A nanobody against ribosomal RNA small subunit methyltransferase D

A tyrosine on one of the target's β-strands sits in the middle of this site, touched by all three CDR loops of the starting nanobody. The target is ribosomal RNA small subunit methyltransferase D from Gammaproteobacteria. All structures and binding outcomes here are computed rather than measured.

Target: MLDLFAGSGGLGFEAASRQAEHVTMIELNDKAYKQIVSNIALVKADNIKAHHGDALSFLSQAGQPQDLVFIDPPFRKGLLPDVIERLESNGWLADNALIYIETEKELQLDAIPEHWDLLKEKTAGQVSYRLFERESQ

Starting nanobody: QVKLEESGGGLVQAGGSLRLSCAASGSTFSIAAVGWFRQAPGKEREFVADINWRRGSTYYADSVKGRFTIYRDNYKNTVYLQMNSLKPEDTAVYYCNALSRILLREYWGQGTQVTVSS

Co-folded model of the target and the binder:
Amino acid sequence: MLDLFAGSGGLGFEAASRQAEHVTMIELNDKAYKQIVSNIALVKADNIKAHHGDALSFLSQAGQPQDLVFIDPPFRKGLLPDVIERLESNGWLADNALIYIETEKELQLDAIPEHWDLLKEKTAGQVSYRLFERESQ
Amino acid sequence: QVKLEESGGGLVQAGGSLRLSCAASGSTFSIAAVGWFRQAPGKEREFVADINWRRGSTYYADSVKGRFTIYRDNYKNTVYLQMNSLKPEDTAVYYCNALSRILLREYWGQGTQVTVSS
């Protein structure tokens, strides 16, 4: 499991408590990152890794296939096309991976690969919430 | 799992005010949004207002804009709906709704009755 814009890490901590084998959290903000590290130590979570840094730089490395990826970026920064490209090109996605994306409601998601099936889509307020399943190629 | 418990409903005169509360418990770290819906007798359930959990942004149905305010208490995992200038048309059962992240599951409270008399 990979959380690219972890914030407080709440999603990753819940997944770890539900028996996720490995959870990786990426957070650029120093204060939020330090809180994630403190919480990992507090709950003695040995299945969670936190990375302090930029999500795009992290994804530029050769990846390990992930079954579940969370993408909740800062809105209106134009990050999604590059995130999606690096997830696919650098080997970050397993066959049948689930990809969860939060965006501003007005955003056109033109960069979605055709082999990502939209399983669910919800809108609440000004936010769109999407869950995709990546088909095997 | 998320559990939702509404409170604060009751009988009020037209022009009056009420504040509804929705207390969330369980795995609240997975909440994406919380909102209020209402259902009057013989009508379909309709959207009233919601709030994004992380961002705090709010959204209202046109019928309640300027009269209702949704907000949350970060320390209590509680969402409030302040209802001012109530009208008989606001009479309904009000339901709290939560949307989970990832699987996008909806969780519903049992509802609280609001009755506005003329």

Numbering runs sequentially along each chain, without an antibody scheme, making that tyrosine target Y129. Every edit is to the nanobody, and each mutant is built on the running best, initially the starting design.

The predicted effect of A32F on binding is a large reduction. In CDR1, A32 rests against target Y129, and with phenylalanine there the nanobody cannot be placed reliably. There is probably no room for a ring.

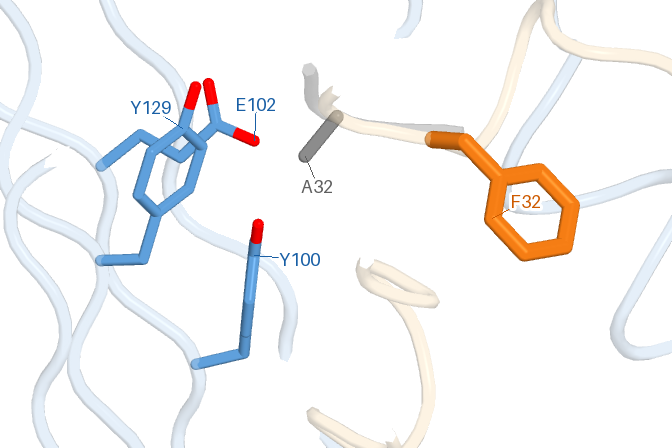
A32F near target Y100, E102 and Y129, with the old side chain gray, the new one orange and target residues blue. Dashes in these pictures mark polar contacts in a single prediction; a bond that most other predictions lack is treated as absent in the text.

What A32Y with I102L does to predicted binding is reduce it sharply. The original residues touch target Y129 and F70, respectively, and the mutant has no dependable pose. Crowding at 32 is again plausible, though the pair does not isolate it.

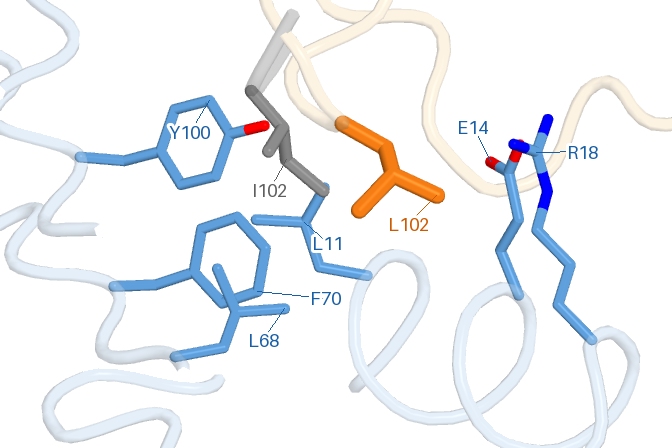
I102L among target L11, L68, F70 and Y100.

For R101G, predicted binding is lower. This CDR3 arginine lies against target L11 and Y100 and forms a salt bridge with target E102. Glycine keeps none of this, and neighbouring I102 loses target F70, so a side chain here may help seat the loop.

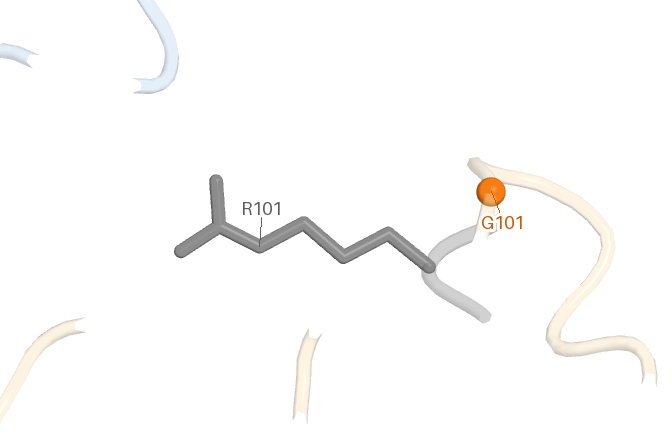
R101G, with the old binder laid onto the new pose.

R101Y with L104S seems, in the model, to bind far less strongly than the running best. L104 normally reaches across target Y100, K120, K122, Y129 and R130, a surface a small polar serine would presumably cover poorly. No trustworthy complex emerges, and either edit could be responsible.

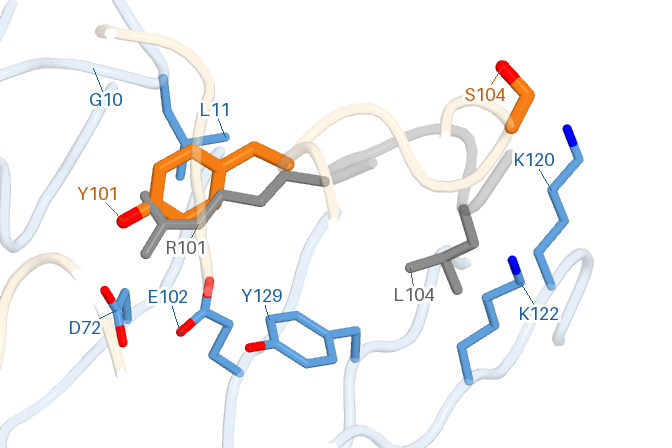
R101Y and L104S near target L11, E102, K120, K122 and Y129.

The computed effect of F29M with R101L is neutral. CDR1 residue 29 goes from grazing target L11 and E14 to resting on target G10 and E14. L101 gives up the salt bridge but contacts target L11, F70 and Y129, with a backbone hydrogen bond to target Y100. New contacts may offset the lost charge pair. Neither edit is kept.

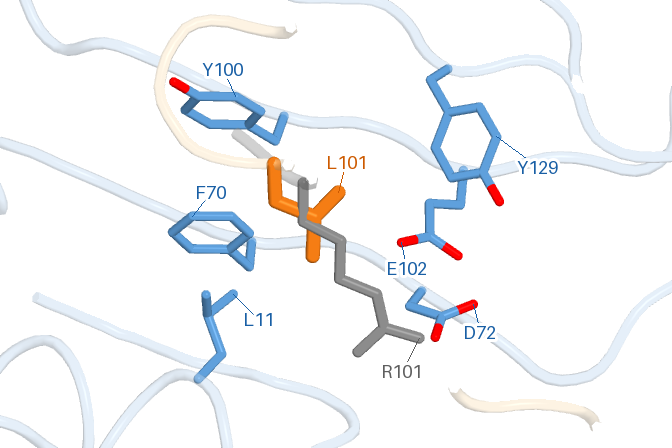
R101L among target L11, F70, Y100 and Y129.

What A32G does to predicted binding is improve it, making this the running best. Without the methyl group, residue 32 only brushes target Y129, while I102 gains contact with target Y100. I read this as a tight spot where less bulk lets the loops settle.

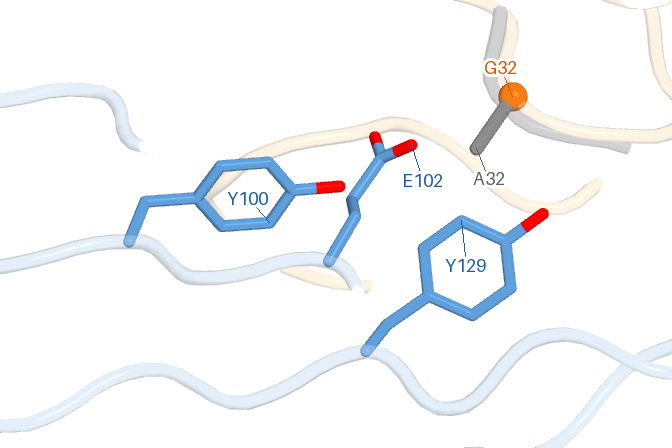
A32G beside target Y100, E102 and Y129.

For T28D with N52D, modelled binding is higher, and both are carried forward. Residue 28, previously unengaged, makes a backbone hydrogen bond to target R18. In CDR2, D52 retains the hydrogen bond to target Y129 and adds packing against target V127. Backbone hydrogen bonds also appear from F29 and S30 to target E14, and from G32 to target Y129. CDR1 looks better seated, but neither edit can take sole credit.

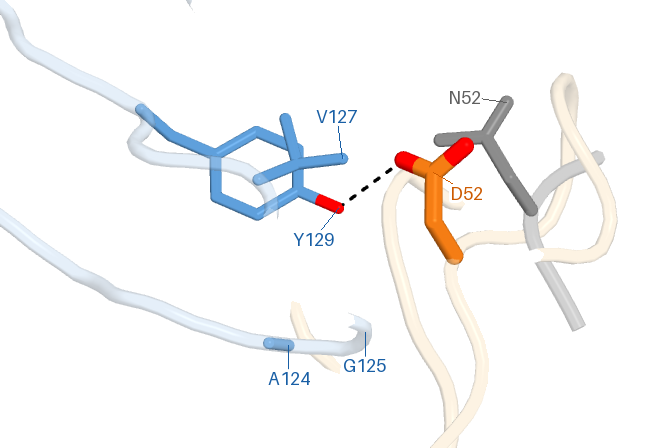
N52D near target A124, G125, V127 and Y129.

It seems from the prediction that I102L with L104I binds less strongly than the running best. Residue 102 trades target L11 for L68, and residue 104 adds target L131 to its existing partners. However, F29 and S30 lose their bonds to target E14, and D50 loses its packing on target A124. Isoleucine, branching closer to the backbone, may shift the fit.

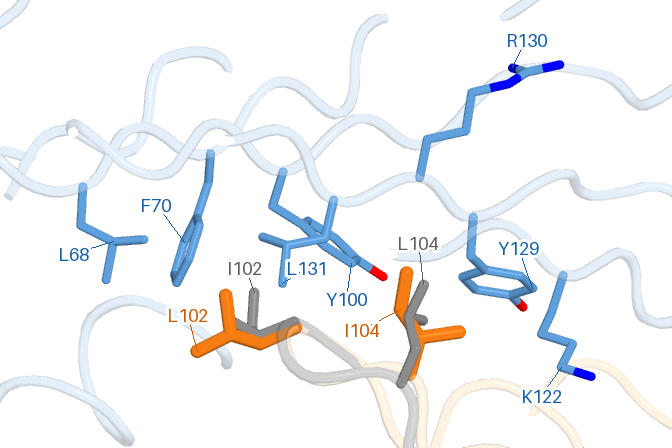
L104I and I102L against target L68, F70, Y100, Y129 and L131.

The expected effect of G32S with L99A is a large drop in binding, with no reliable pose. In the running best, both positions meet target Y129, G32 through its backbone and CDR3's L99 by packing, which extends to target K122. Added bulk at 32, lost hydrophobic cover at 99, or both could explain it.

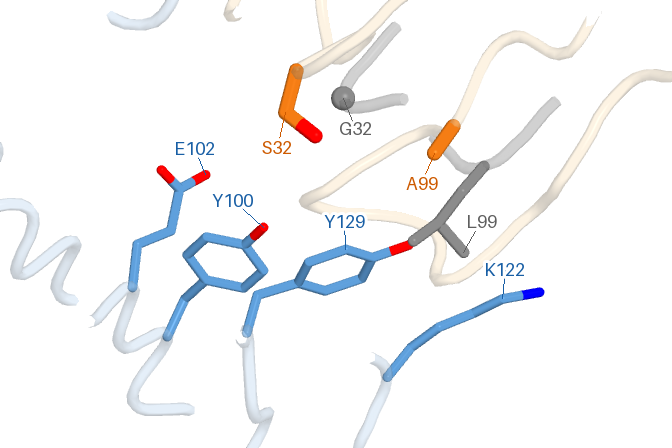
L99A and G32S around target K122 and Y129.

What D52S with L99Y does to computed binding is weaken it greatly, leaving the docking uncertain. Serine may be too short to reproduce the contacts of D52 with target V127 and Y129, and tyrosine too large for leucine's place against target K122 and Y129.

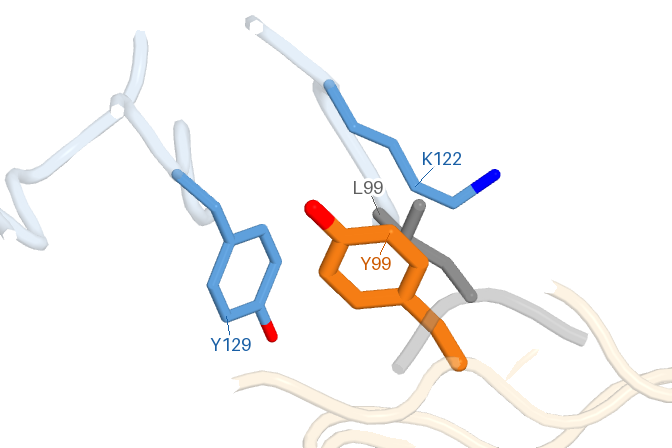
L99Y beside target K122 and Y129.

For F29K, predicted binding is steady, and the edit is not kept. Phenylalanine lies along the target helix at E14, A15 and R18, whereas lysine only skims E14. The backbone bonds from nanobody residues 29 and 30 also disappear, suggesting that this edge contributes little.

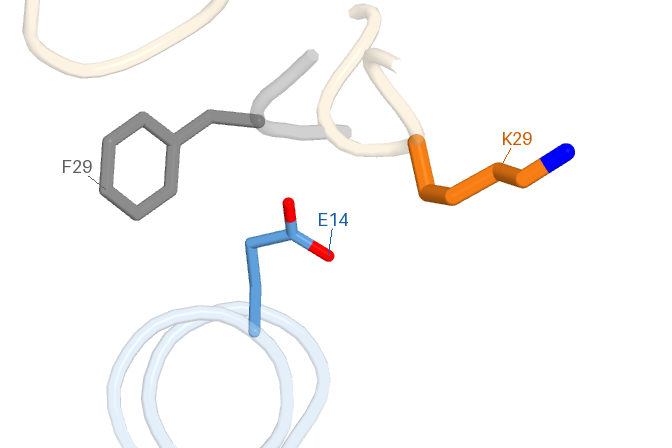
F29K near target E14, with the old binder laid onto the new pose.

D50A with I51T appears to bind far less strongly in the model. In CDR2, D50 touches target A124 and hydrogen-bonds to the backbone of target G125, which I51 scarcely reaches. Neither replacement holds a contact, and T58 loses its backbone bond to target Q126. Loosening the hold on this target loop is the likely cost.

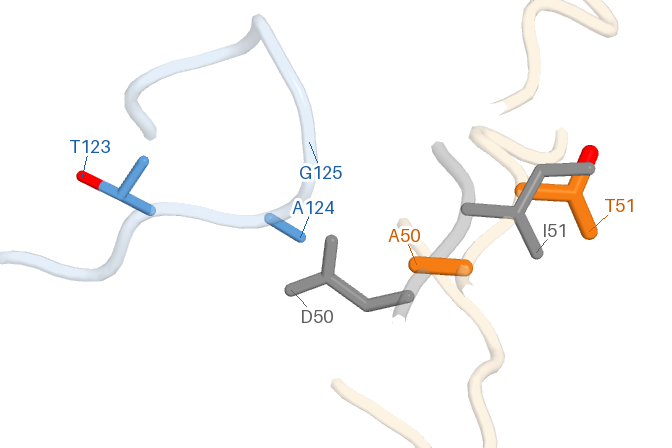
D50A and I51T near target T123, A124 and G125.

The predicted effect of A33I on binding is a steep reduction. Alanine lightly touches target A124 and Y129. Isoleucine packs against that same A124, but F29, S30 and G32 lose their backbone bonds to the target. The branched side chain probably pushes CDR1 out of position.

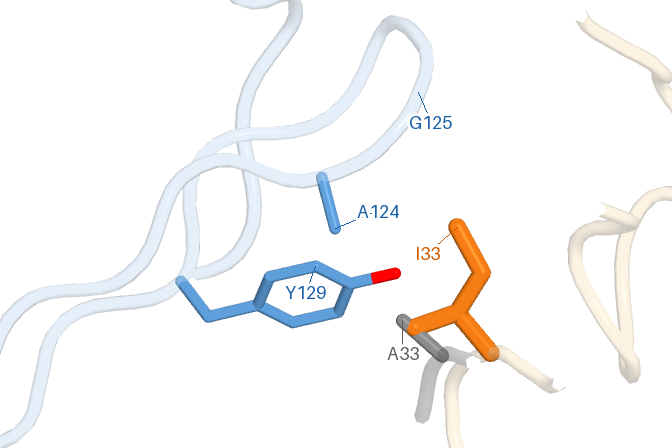
A33I beside target A124, G125 and Y129.

What R101M with R105Q does to modelled binding is essentially nothing, so neither is kept. Methionine loses the salt bridges to target D72 and E102 but retains target L11 and adds E14. Residue 105 hardly reaches target K120 either way. As with leucine at 101, aliphatic packing may substitute for charge.

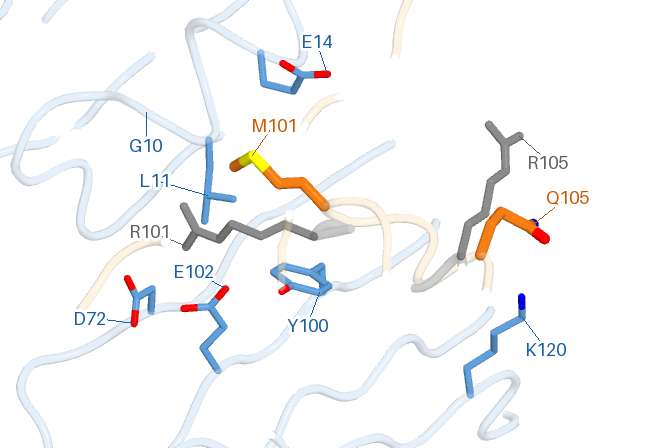
R101M and R105Q with target L11, E14, D72, E102 and K120.

For I102L alone, computed binding is about level, and the running best stands. Leucine keeps target F70 and Y100 and exchanges target L11 for L68, while F29 and S30 lose their bonds to target E14. Those changes look affordable, which implicates L104I in the earlier pair's decline.

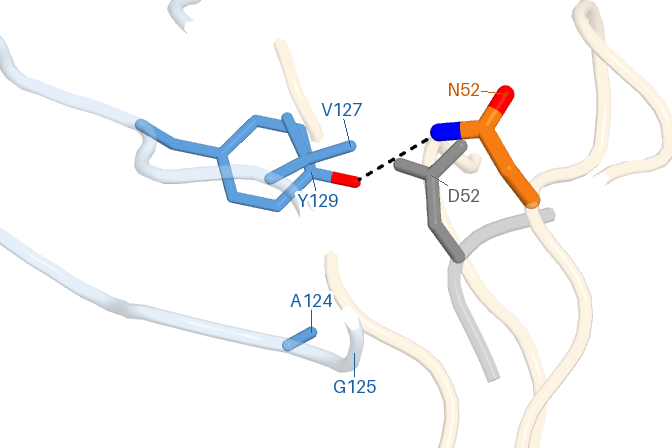
D52N near target A124, G125, V127 and Y129.

That mutant's place in the sequence of edits is just after D52N with L99A, which seems, in the prediction, to bind far less strongly than the running best and has no convincing pose. D52 normally contacts target V127 and Y129, and L99 target K122 and Y129. Since earlier designs dock with asparagine at 52, shortening L99 is the likelier cause, though it is not isolated.

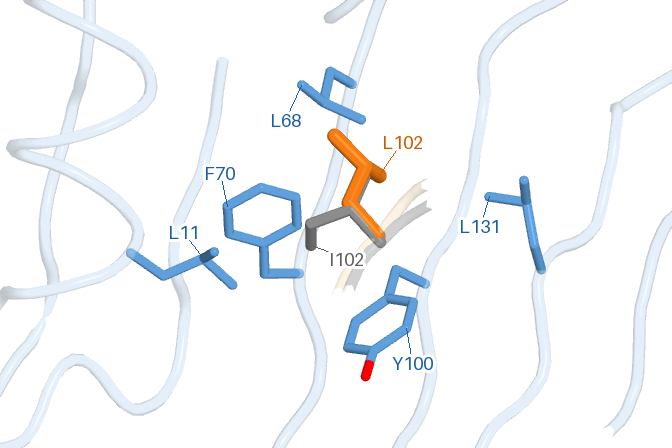
I102L among target L11, L68, F70, Y100 and L131.

The predicted effect of I102L with L103F on binding is an improvement, and both join the running best. Residue 102 keeps target F70 but moves from target L11 and Y100 to E14 and R18. F103 preserves the backbone bond to target K120 and adds packing on target L98. Because I102L alone is neutral, the larger hydrophobic ring probably supplies the gain, perhaps with the leucine's help.

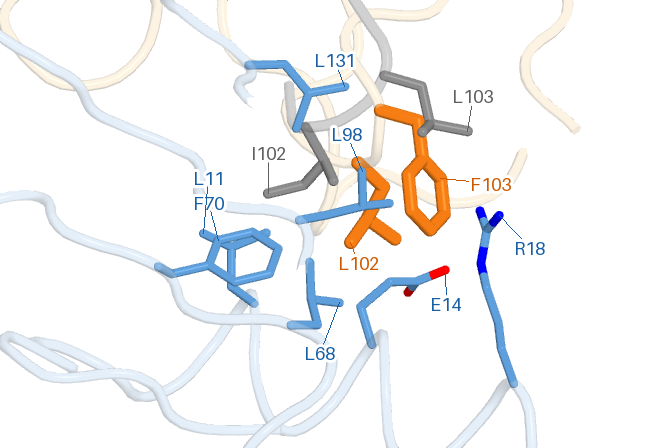
I102L and L103F among target E14, R18, F70 and L98.

What A33S with L104I does to predicted binding is reduce it. Serine leaves target Y129 and only grazes target A124, while I104 adds target K122 and L131. Meanwhile D50 loses target A124, and D52 loses target V127 and Y129. Extra CDR3 contact apparently fails to repay a loosened CDR2.

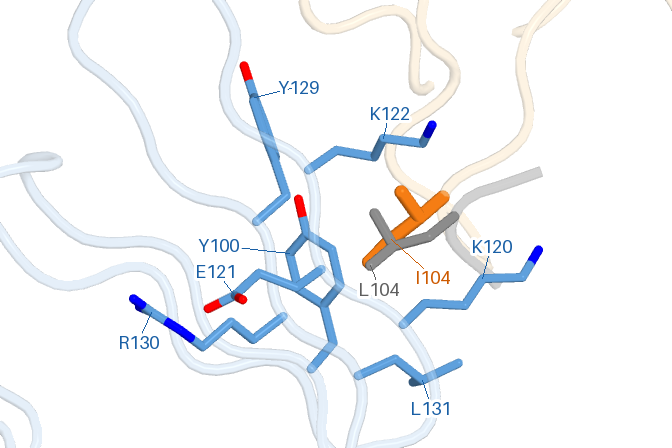
L104I against target Y100, K120, K122, Y129 and L131.

The best design overall carries T28D, A32G, N52D, I102L and L103F. It has a confidently modelled interface and is predicted to bind far better than the start.

Final nanobody: QVKLEESGGGLVQAGGSLRLSCAASGSDFSIGAVGWFRQAPGKEREFVADIDWRRGSTYYADSVKGRFTIYRDNYKNTVYLQMNSLKPEDTAVYYCNALSRLFLREYWGQGTQVTVSS

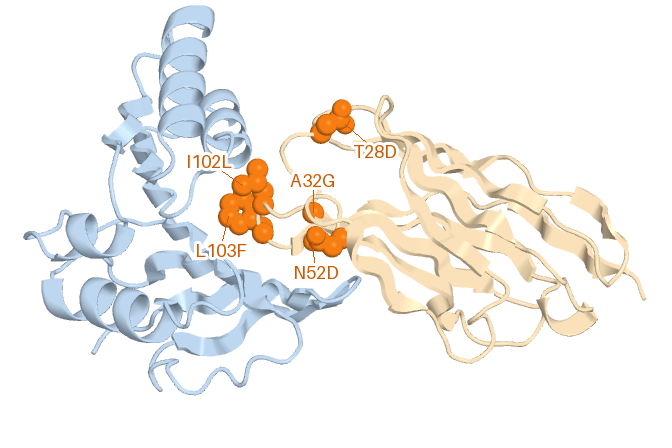
The final complex, with the target pale blue, the binder pale orange and side chains that differ from the start as orange spheres.

The predictions favor a binder that fits closely around target Y129, with glycine at 32, alanine at 33 and leucine at 99. Aspartates at 50 and 52 hold the target stretch from A124 to Y129, while nanobody R54 and R55 pair with target D72 and E102. In CDR3, they favor arginine or a sizeable aliphatic residue at 101, leucine at 102 together with phenylalanine at 103, and leucine at 104. Position 29 looks forgiving. They argue against bulk at 32 or 33 and glycine at 101 and, on the evidence of paired edits only, against replacing D50, L99 or L104.